Nanobody substitutions against a YhcH/YjgK/YiaL family protein

This site on a YhcH/YjgK/YiaL family protein from Bacteroidota posed a mixed chemical problem. Hydrophobic isoleucine, methionine and phenylalanine side chains lay among glutamates, mostly on loops, so a binder had to cover greasy surface without stranding charged groups away from water.

Target sequence: MILDSLRGFERYLNLHSKFEKVFSYIIKHNLHEMEPGEYPVVGKDIYFTIWEGEGKGIEIPKLEVHDTYIDIHILLEGSETIGIRDRSRCDGENISYDPEKDIAFLEEMPENFVSLAPDNLAVIFPHDAHAPLIGEGKIKKAVFKVKM

Starting nanobody (VHH): EVQLVESGGGLVQAGGSLRLFCAASGFTFSIYVMAWLRQAPGKRREWVAYIKQDESTKYADSVRDRFTISRDNAKNTVSLQMNSLKPEDTAIYFCAAIETEKNSEGRLIVLGMHWGQGTQVTVSS

Folding the sequences together gives this model.
């Protein structure tokens, strides 16, 4: 997992061949002014959603994992806490993986919590189980999906 | 530093009652949301109840009207009174402390969570 500023993403461009395209898109477009919805960047290889709504409150949601895509969570408005646990410390028993949505939910509790302020980002790899949208109040965020 | 120690678990007959306690230390108790969670063998961990700093409460539907959460800020304790216990209430019960602050609209922002090692509750038929 990586936690940094939006501009700080430039430090990690050599970690994945598709990250340079993501960074170029982010600096070229004003994500803050975009409406909720799904947006392509490079076909199904890179796309993102703009999401706006209320946080899930103080009841910690289930950890989720992705197998085919890397997540890049960018907070645009409000605040968000993300719970984190390394996937190797998750039993994975009774996993119901949805290949269409590239998601499965895990029963373990988070080991760590990270907080995002506006223009912070979190890079969530397939080995990072995460519980997003923790907290009360308004959240506006972008979630980039970058195919492995 | 932060410690949450659960007690009051044990074996009880169906229809009986237990009171769980959680002693907290290493943080300013009165500014935390306190909660109980439980996990039955082979099942997911679930939220049971929580009590906010203003003592407002919320309960899972499965325990509503049978369980009561309360807090004592002077003693740094949270408790769970469990009445009319059923075999499906059998689980390890965990105390949790949720670090929060208020945003500009007065809504709670979660900053972190701590939990204890749990106490076993077993309800026999």
């Amino acid at each position: 997992m990586i936690l940094d500023s939006l501009r700080g993403f430039e430090r990690y461009l050599n970690l994945h061949s598709k990250f340079e395209k993501v960074f170029s898109y982010i600096i070229k477009h004003n994500l803050h002014e975009m409406e909720p919805g799904e947006y392509p960047v490079v076909g199904k290889d890179i796309y993102f959603t703009i999401w706006e709504g209320e946080g899930k409150g103080i009841e910690i949601p289930k950890l989720e994992v992705h197998d085919t895509y890397i997540d890049i969570h960018i907070l645009l408005e409000g605040s968000e806490t993300i719970g984190i646990r390394d996937r190797s410390r998750c039993d994975g028993e009774n996993i119901s993986y949805d290949p269409e949505k590239d998601i499965a939910f895990l029963e373990e509790m988070p080991e760590n919590f990270v907080s995002l302020a506006p223009d912070n980002l979190a890079v969530i790899f397939p080995h990072d189980a995460h519980a997003p949208l923790i907290g009360e109040g308004k959240i506006k965020k972008a979630v980039f999906k970058v195919k492995m | 530093e932060v410690q949450l120690v659960e007690s009051g678990g044990g074996l009880v007959q169906a229809g009986g009652s237990l009171r769980l306690f959680c002693a907290a230390s290493g943080f300013t108790f009165s500014i935390y949301v306190m909660a109980w969670l439980r996990q039955a063998p082979g099942k997911r961990r679930e939220w049971v109840a929580y009590i906010k700093q203003d003592e407002s409460t919320k309960y899972a539907d499965s325990v509503r009207d049978r369980f009561t959460i309360s807090r004592d800020n002077a003693k740094n304790t949270v408790s769970l009174q469990m009445n009319s216990l059923k075999p499906e209430d059998t689980a390890i019960y965990f105390c949790a402390a949720i670090e929060t602050e208020k945003n500009s609209e007065g809504r709670l922002i979660v900053l972190g969570m701590h939990w204890g090692q749990g106490t076993q509750v077993t309800v026999s038929s």

Numbering is sequential along each chain and follows no antibody scheme. All structures and outcomes here were computed rather than measured, and real binding may differ. Each trial was built on the running best, initially the starting nanobody.

Trial 1. Incorporating Arg107Thr, Leu108Tyr and Val110Tyr in CDR3 was predicted to reduce affinity sharply. Binder Arg107 and Leu108 had rested against target Glu136, with Leu108 making backbone hydrogen bonds, while Val110 nestled among target Ile58, Ile134 and Gly135. The variant could not be placed reliably on the target. Crowding by the tyrosines was plausible, but no single substitution could be blamed.

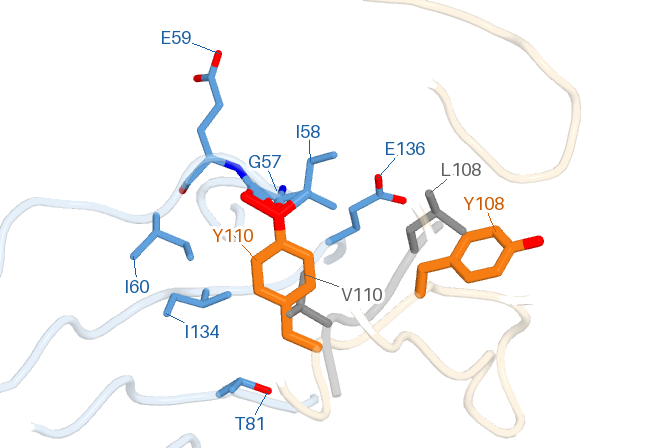
Val110Tyr and Leu108Tyr, with old side chains gray, new ones orange, and target residues including Ile58, Ile134 and Glu136 blue. Each close-up shows one of several predicted models, with close polar atoms joined by dashes; the text follows the consensus of the predictions, so the two can differ.

Trial 2. Against the target, the form with Lys102Arg, Leu108Ile and Gly112Lys in CDR3 was modelled to perform on a par with the running best, and was not kept. Arg102 formed a salt bridge to target Glu136, where the lysine had lacked a steady partner. Ile108 touched target Ile58, Gly135 and Glu136 but lost the leucine's backbone hydrogen bonds, and position 112 still only grazed target Phe113. Gains and losses may have cancelled.

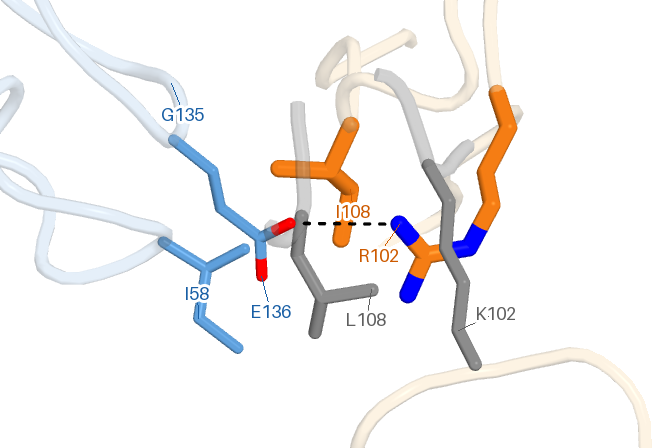
Leu108Ile and Lys102Arg with target Ile58, Gly135 and Glu136.

Trial 3. Ile98Phe, Val110Met and Gly112Tyr in CDR3 left the binder's predicted hold far looser than that of the running best. Ile98 and Val110 had both leaned on target Ile58, and Gly112 had lain beside target Phe113. No dependable bound structure emerged. Every substitution added bulk, which suggested that the loop no longer fitted.

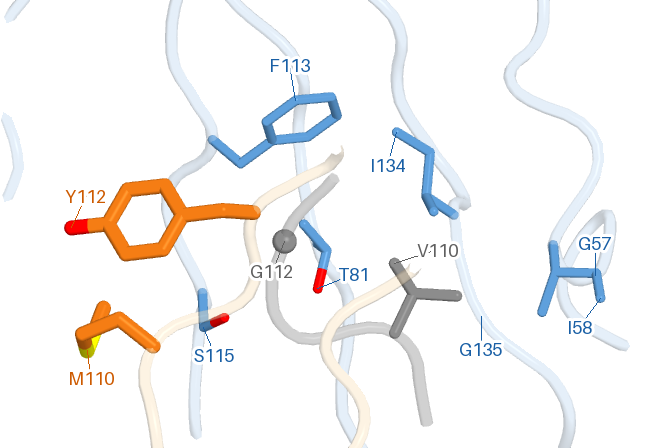
Val110Met and Gly112Tyr laid onto the earlier design's pose, with target Ile58, Phe113 and Ile134.

Trial 4. Our calculations indicated that Val110Ser alone strongly disfavored complex formation. The valine had contacted target Ile58, Ile134 and Gly135 while its backbone hydrogen-bonded to target Thr81, and with serine the binding mode became uncertain. Serine offers the same backbone but a smaller, polar side chain, so lost hydrophobic packing was the likely cause.

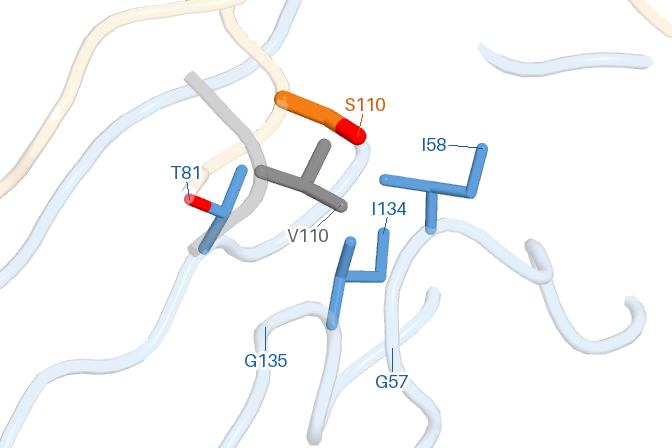
Val110Ser with target Ile58, Thr81 and Ile134.

Trial 5. Incorporating Arg107Asn in CDR3 was predicted to boost affinity, and this became the running best. Asn107 kept the contact with target Glu136 and gave up Gly137. Elsewhere, binder Trp47 gained a hydrogen bond to the backbone of target Ile60, and binder Val110 reached target Phe113. The arginine had made no salt bridge, so shortening it may have cost little and let the binder settle differently.

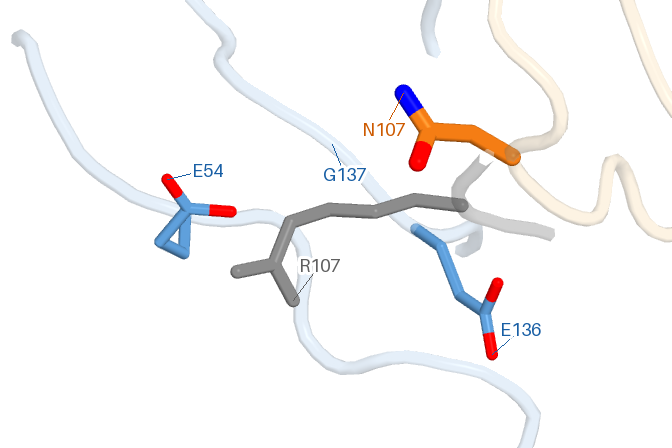
Arg107Asn with target Glu54, Glu136 and Gly137.

Trial 6. The Tyr50Met form, altered in CDR2, was computed to perform on a par with the running best, so Tyr50 stayed. Both side chains lay against target Ile58 and Glu59. A flexible nonpolar chain apparently covered this surface about as well as an aromatic ring.

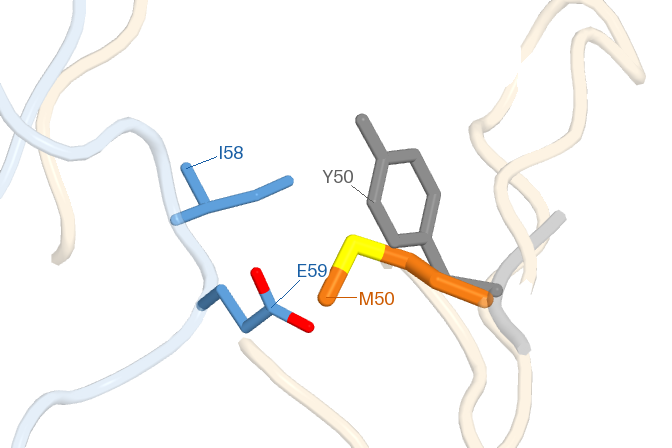
Tyr50Met with target Ile58 and Glu59.

Trial 7. Lys58Arg in CDR2 left the modelled hold about as it was, and was not carried forward. The lysine's salt bridge to target Glu59 gave way to a glancing contact. That ion pair may have contributed little, as often happens when water competes for the charges.

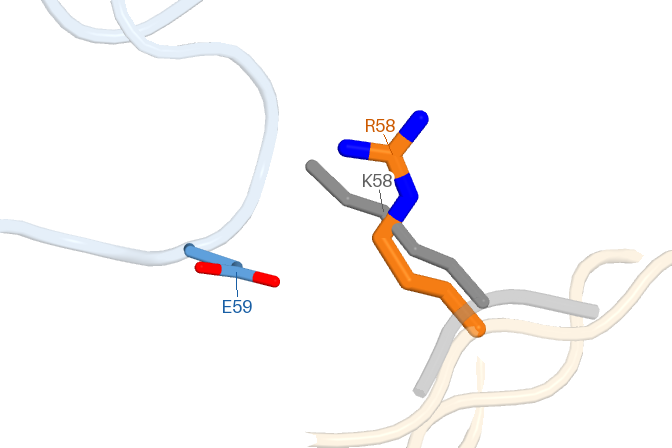
Lys58Arg with target Glu59.

Trial 8. Our calculations indicated that Asn107Tyr was roughly neutral toward complex formation, and Asn107 remained. The ring traded target Glu136 for Gly78, Ser79 and Gly137. Meanwhile binder Leu108 lost a hydrogen bond to target Glu136, and binder Val110 lost touch with target Ile58, perhaps offsetting the new packing.

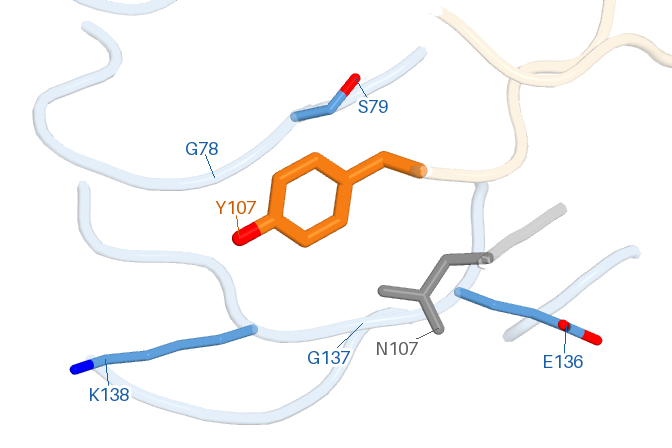
Asn107Tyr with target Gly78, Ser79, Glu136 and Gly137.

Trial 9. Incorporating Leu108Lys in CDR3 was expected to reduce affinity greatly. Lysine preserved the backbone hydrogen bonds to target Glu136, but formed no salt bridge and dropped the leucine's contact with target Ile58. Binder Arg45 also lost a hydrogen bond to target Glu107, and binder Met113 left target Ile60. An unpaired charge beside hydrophobic surface may have been costly, even with a glutamate nearby.

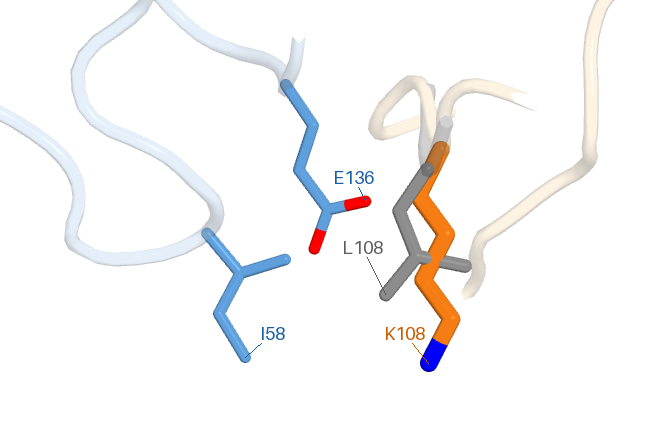
Leu108Lys with target Ile58 and Glu136.

Trial 10. The form combining Tyr50Leu, Ile98Thr and Val110Ala was predicted to perform far worse than the running best. Leu50 kept target Glu59 but lost Ile58, which position 98 only brushed before and after. Ala110 retained the backbone hydrogen bond to target Thr81 but no longer reached Ile58, Phe113 or Ile134. Together, the smaller side chains probably removed too much hydrophobic cover.

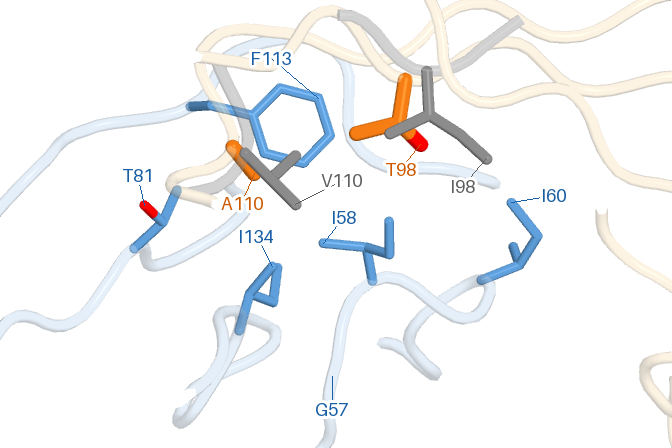
Val110Ala and Ile98Thr with target Ile58, Thr81, Phe113 and Ile134.

Trial 11. Met113Ala in CDR3 left the predicted hold tighter, giving a new running best. The methionine had spanned target Ile60, Met109 and Phe113, whereas alanine touched only Phe113. However, the binder's framework Trp115 now reached target Ile60. Trimming a flexible side chain may have allowed this rigid neighbor to seat better.

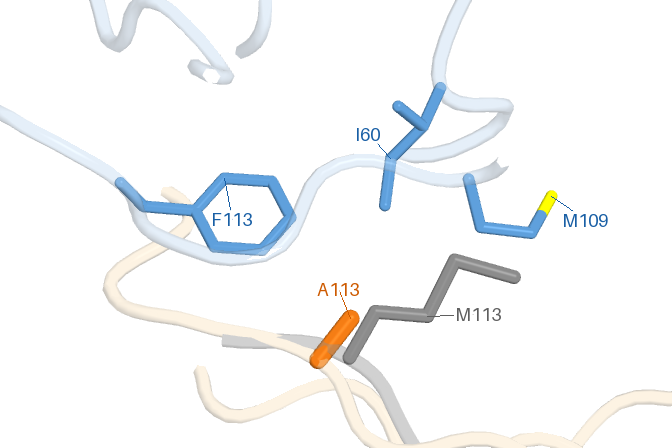
Met113Ala with target Ile60, Met109 and Phe113.

Trial 12. Our calculations indicated that Lys52Thr in CDR2, with Leu108His and Leu111Phe in CDR3, favored complex formation, and all three were carried forward. His108 kept the backbone hydrogen bonds to target Glu136 and added contact with target Ile58, which binder Val110 released. Thr52 gave up a salt bridge to Glu136, and position 111 still only skimmed target Phe113 and Ser115. The histidine's packing may have helped, but this trial alone could not assign credit.

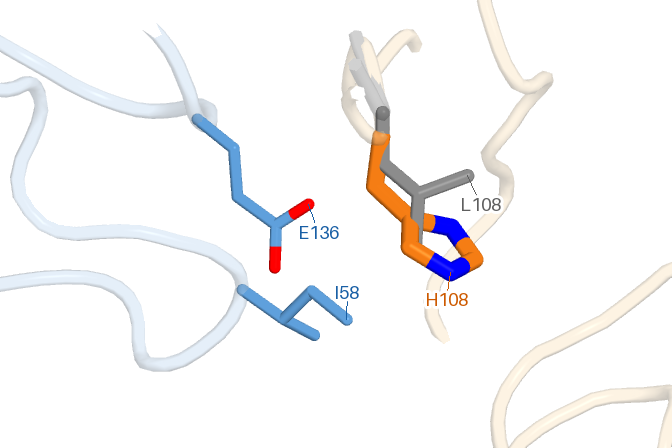
Leu108His with target Ile58 and Glu136.

Trial 13. Incorporating Asn107Tyr, His108Arg and Ala113Ile was predicted to reduce affinity severely. Tyr107 moved from target Glu136 to Gly78, Ser79 and Gly137, and Arg108 exchanged the backbone hydrogen bonds with Glu136 for a salt bridge. Ile113 added target Met109, but binder Trp115 lost target Ile60 and Pro110, and binder Ile98 lost target Ile58. The new contacts apparently could not repay the disrupted backbone pairing and packing.

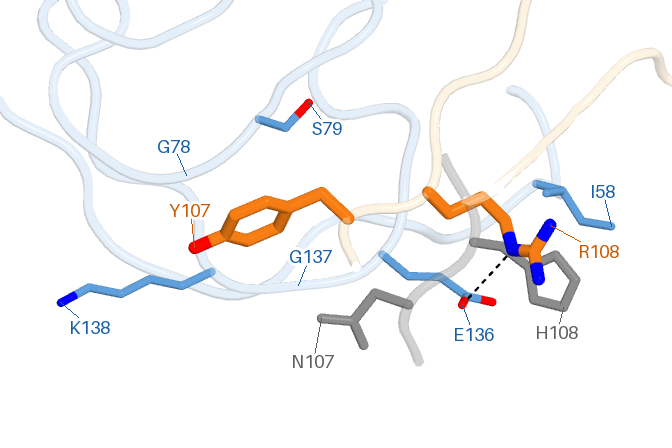
His108Arg and Asn107Tyr with target Ile58, Ser79, Glu136 and Gly137.

Trial 14. Against the target, the Gly112Tyr form was computed to perform far worse than the running best. This CDR3 glycine had made only marginal contact with target Phe113, and the variant yielded no trustworthy complex. Lysine had been tolerated here alongside other substitutions in trial 2, so the bulky ring seemed a likelier problem than a strict need for glycine.

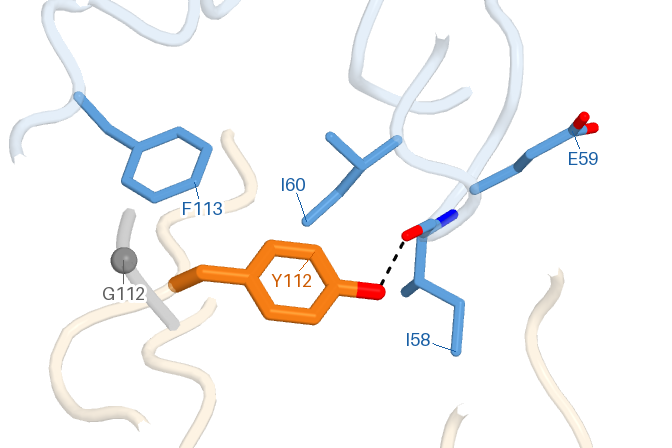
Gly112Tyr with target Ile58, Ile60 and Phe113.

Trial 15. Val110Trp left the modelled hold much looser. The valine had sat against target Ile134 with its backbone bonded to target Thr81, and the tryptophan variant found no convincing placement. Taken with the serine result, this suggested a snug hydrophobic recess with no room for an indole.

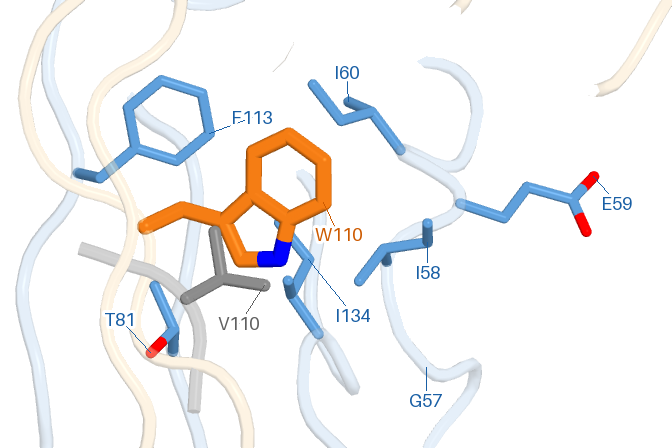
Val110Trp with target Ile58, Thr81, Phe113 and Ile134.

Trial 16. Our calculations indicated that the reversion His108Leu disfavored complex formation, so the histidine stayed. Leucine maintained the backbone hydrogen bonds to target Glu136 but lost target Ile58, although binder Val110 regained it. This isolated a benefit of His108, possibly because its flat, polar ring suited a spot between an isoleucine and a glutamate.

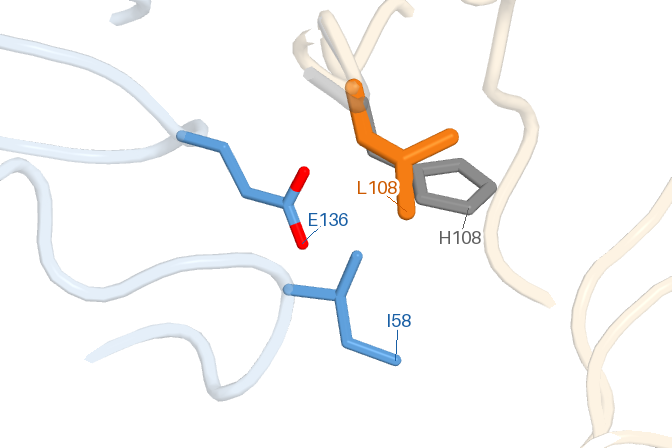
His108Leu with target Ile58 and Glu136.

Trial 17. Incorporating Thr52Lys, Ile98Asn and His108Leu was expected to reduce affinity steeply. Thr52 had lacked a steady partner, while Ile98 and His108 had both covered target Ile58. The variant's placement was too uncertain to read contacts from. Lys52 and Leu108 had coexisted in earlier running bests, which cast suspicion on the polar Asn98, though it was not tested alone.

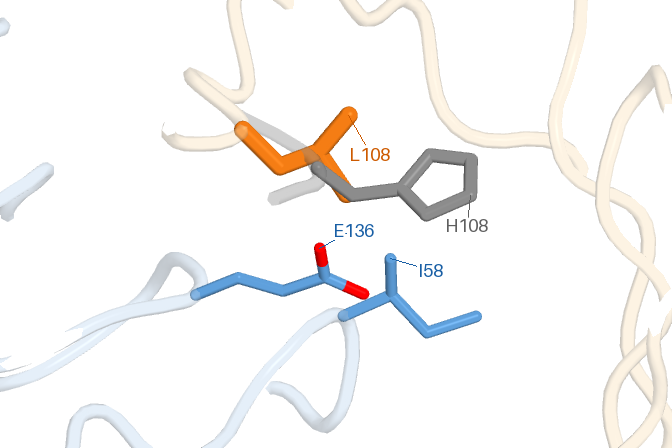
His108Leu shown beside target Ile58 and Glu136.

Trial 18. The Ile109Tyr form, altered in CDR3, was predicted to perform far worse than the running best. Isoleucine had lightly touched target Ser79 and Glu136, whereas tyrosine lay against target Ser115 and hydrogen-bonded to it. These contacts did not explain the loss.

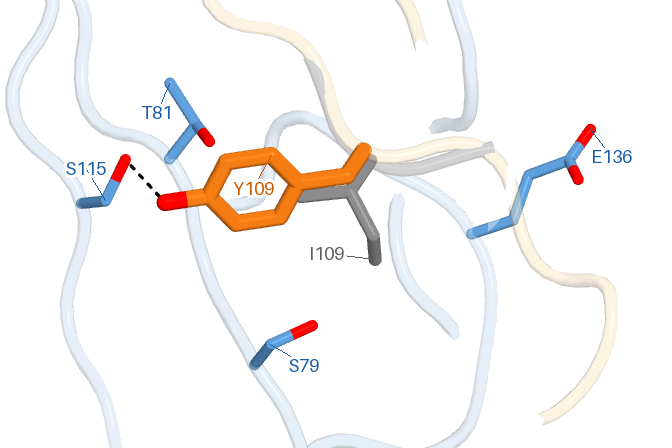
Ile109Tyr with target Ser79, Thr81, Ser115 and Glu136.

The overall best was the design from trial 12, carrying Lys52Thr, Arg107Asn, Leu108His, Leu111Phe and Met113Ala. It was predicted to bind far better than the start, with a confidently modelled interface.

Final sequence: EVQLVESGGGLVQAGGSLRLFCAASGFTFSIYVMAWLRQAPGKRREWVAYITQDESTKYADSVRDRFTISRDNAKNTVSLQMNSLKPEDTAIYFCAAIETEKNSEGNHIVFGAHWGQGTQVTVSS

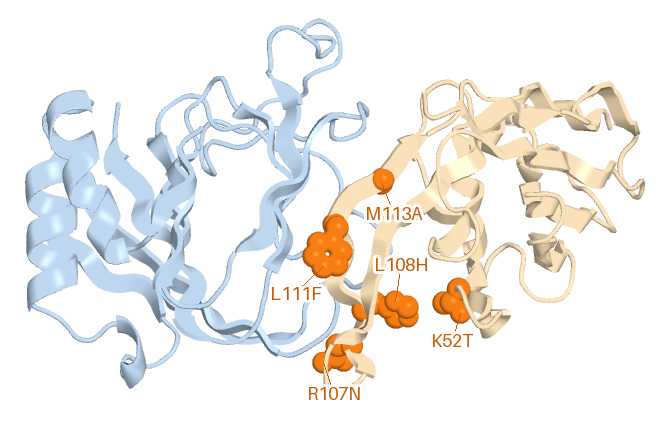
The whole final complex, with the target pale blue, the binder pale orange and side chains that differ from the start as orange spheres.

For this target, the predictions favored a CDR3 that hydrogen-bonded through its backbone to target Glu136 and Thr81, with closely fitted side chains. On the binder, that meant histidine at 108, compact hydrophobic valine at 110, alanine rather than methionine at 113, and asparagine or tyrosine rather than arginine at 107. Binder Val33, Tyr50 and Ile98 gave target Ile58 nonpolar cover, with methionine also acceptable at 50. The framework supplied further contacts, though it was never varied: Trp47 and Trp115 met target Ile60, Trp115 also covered target Met109, Pro110 and Phe113, and Arg45 hydrogen-bonded to target Glu107.

The predictions disfavored serine or tryptophan at binder position 110, lysine at 108, and tyrosine at 109 or 112, and every combination that replaced Ile98 fared poorly. Despite the many glutamates, no variant that added a salt bridge came out ahead, so the predictions favored hydrophobic fit and backbone pairing over extra positive charge.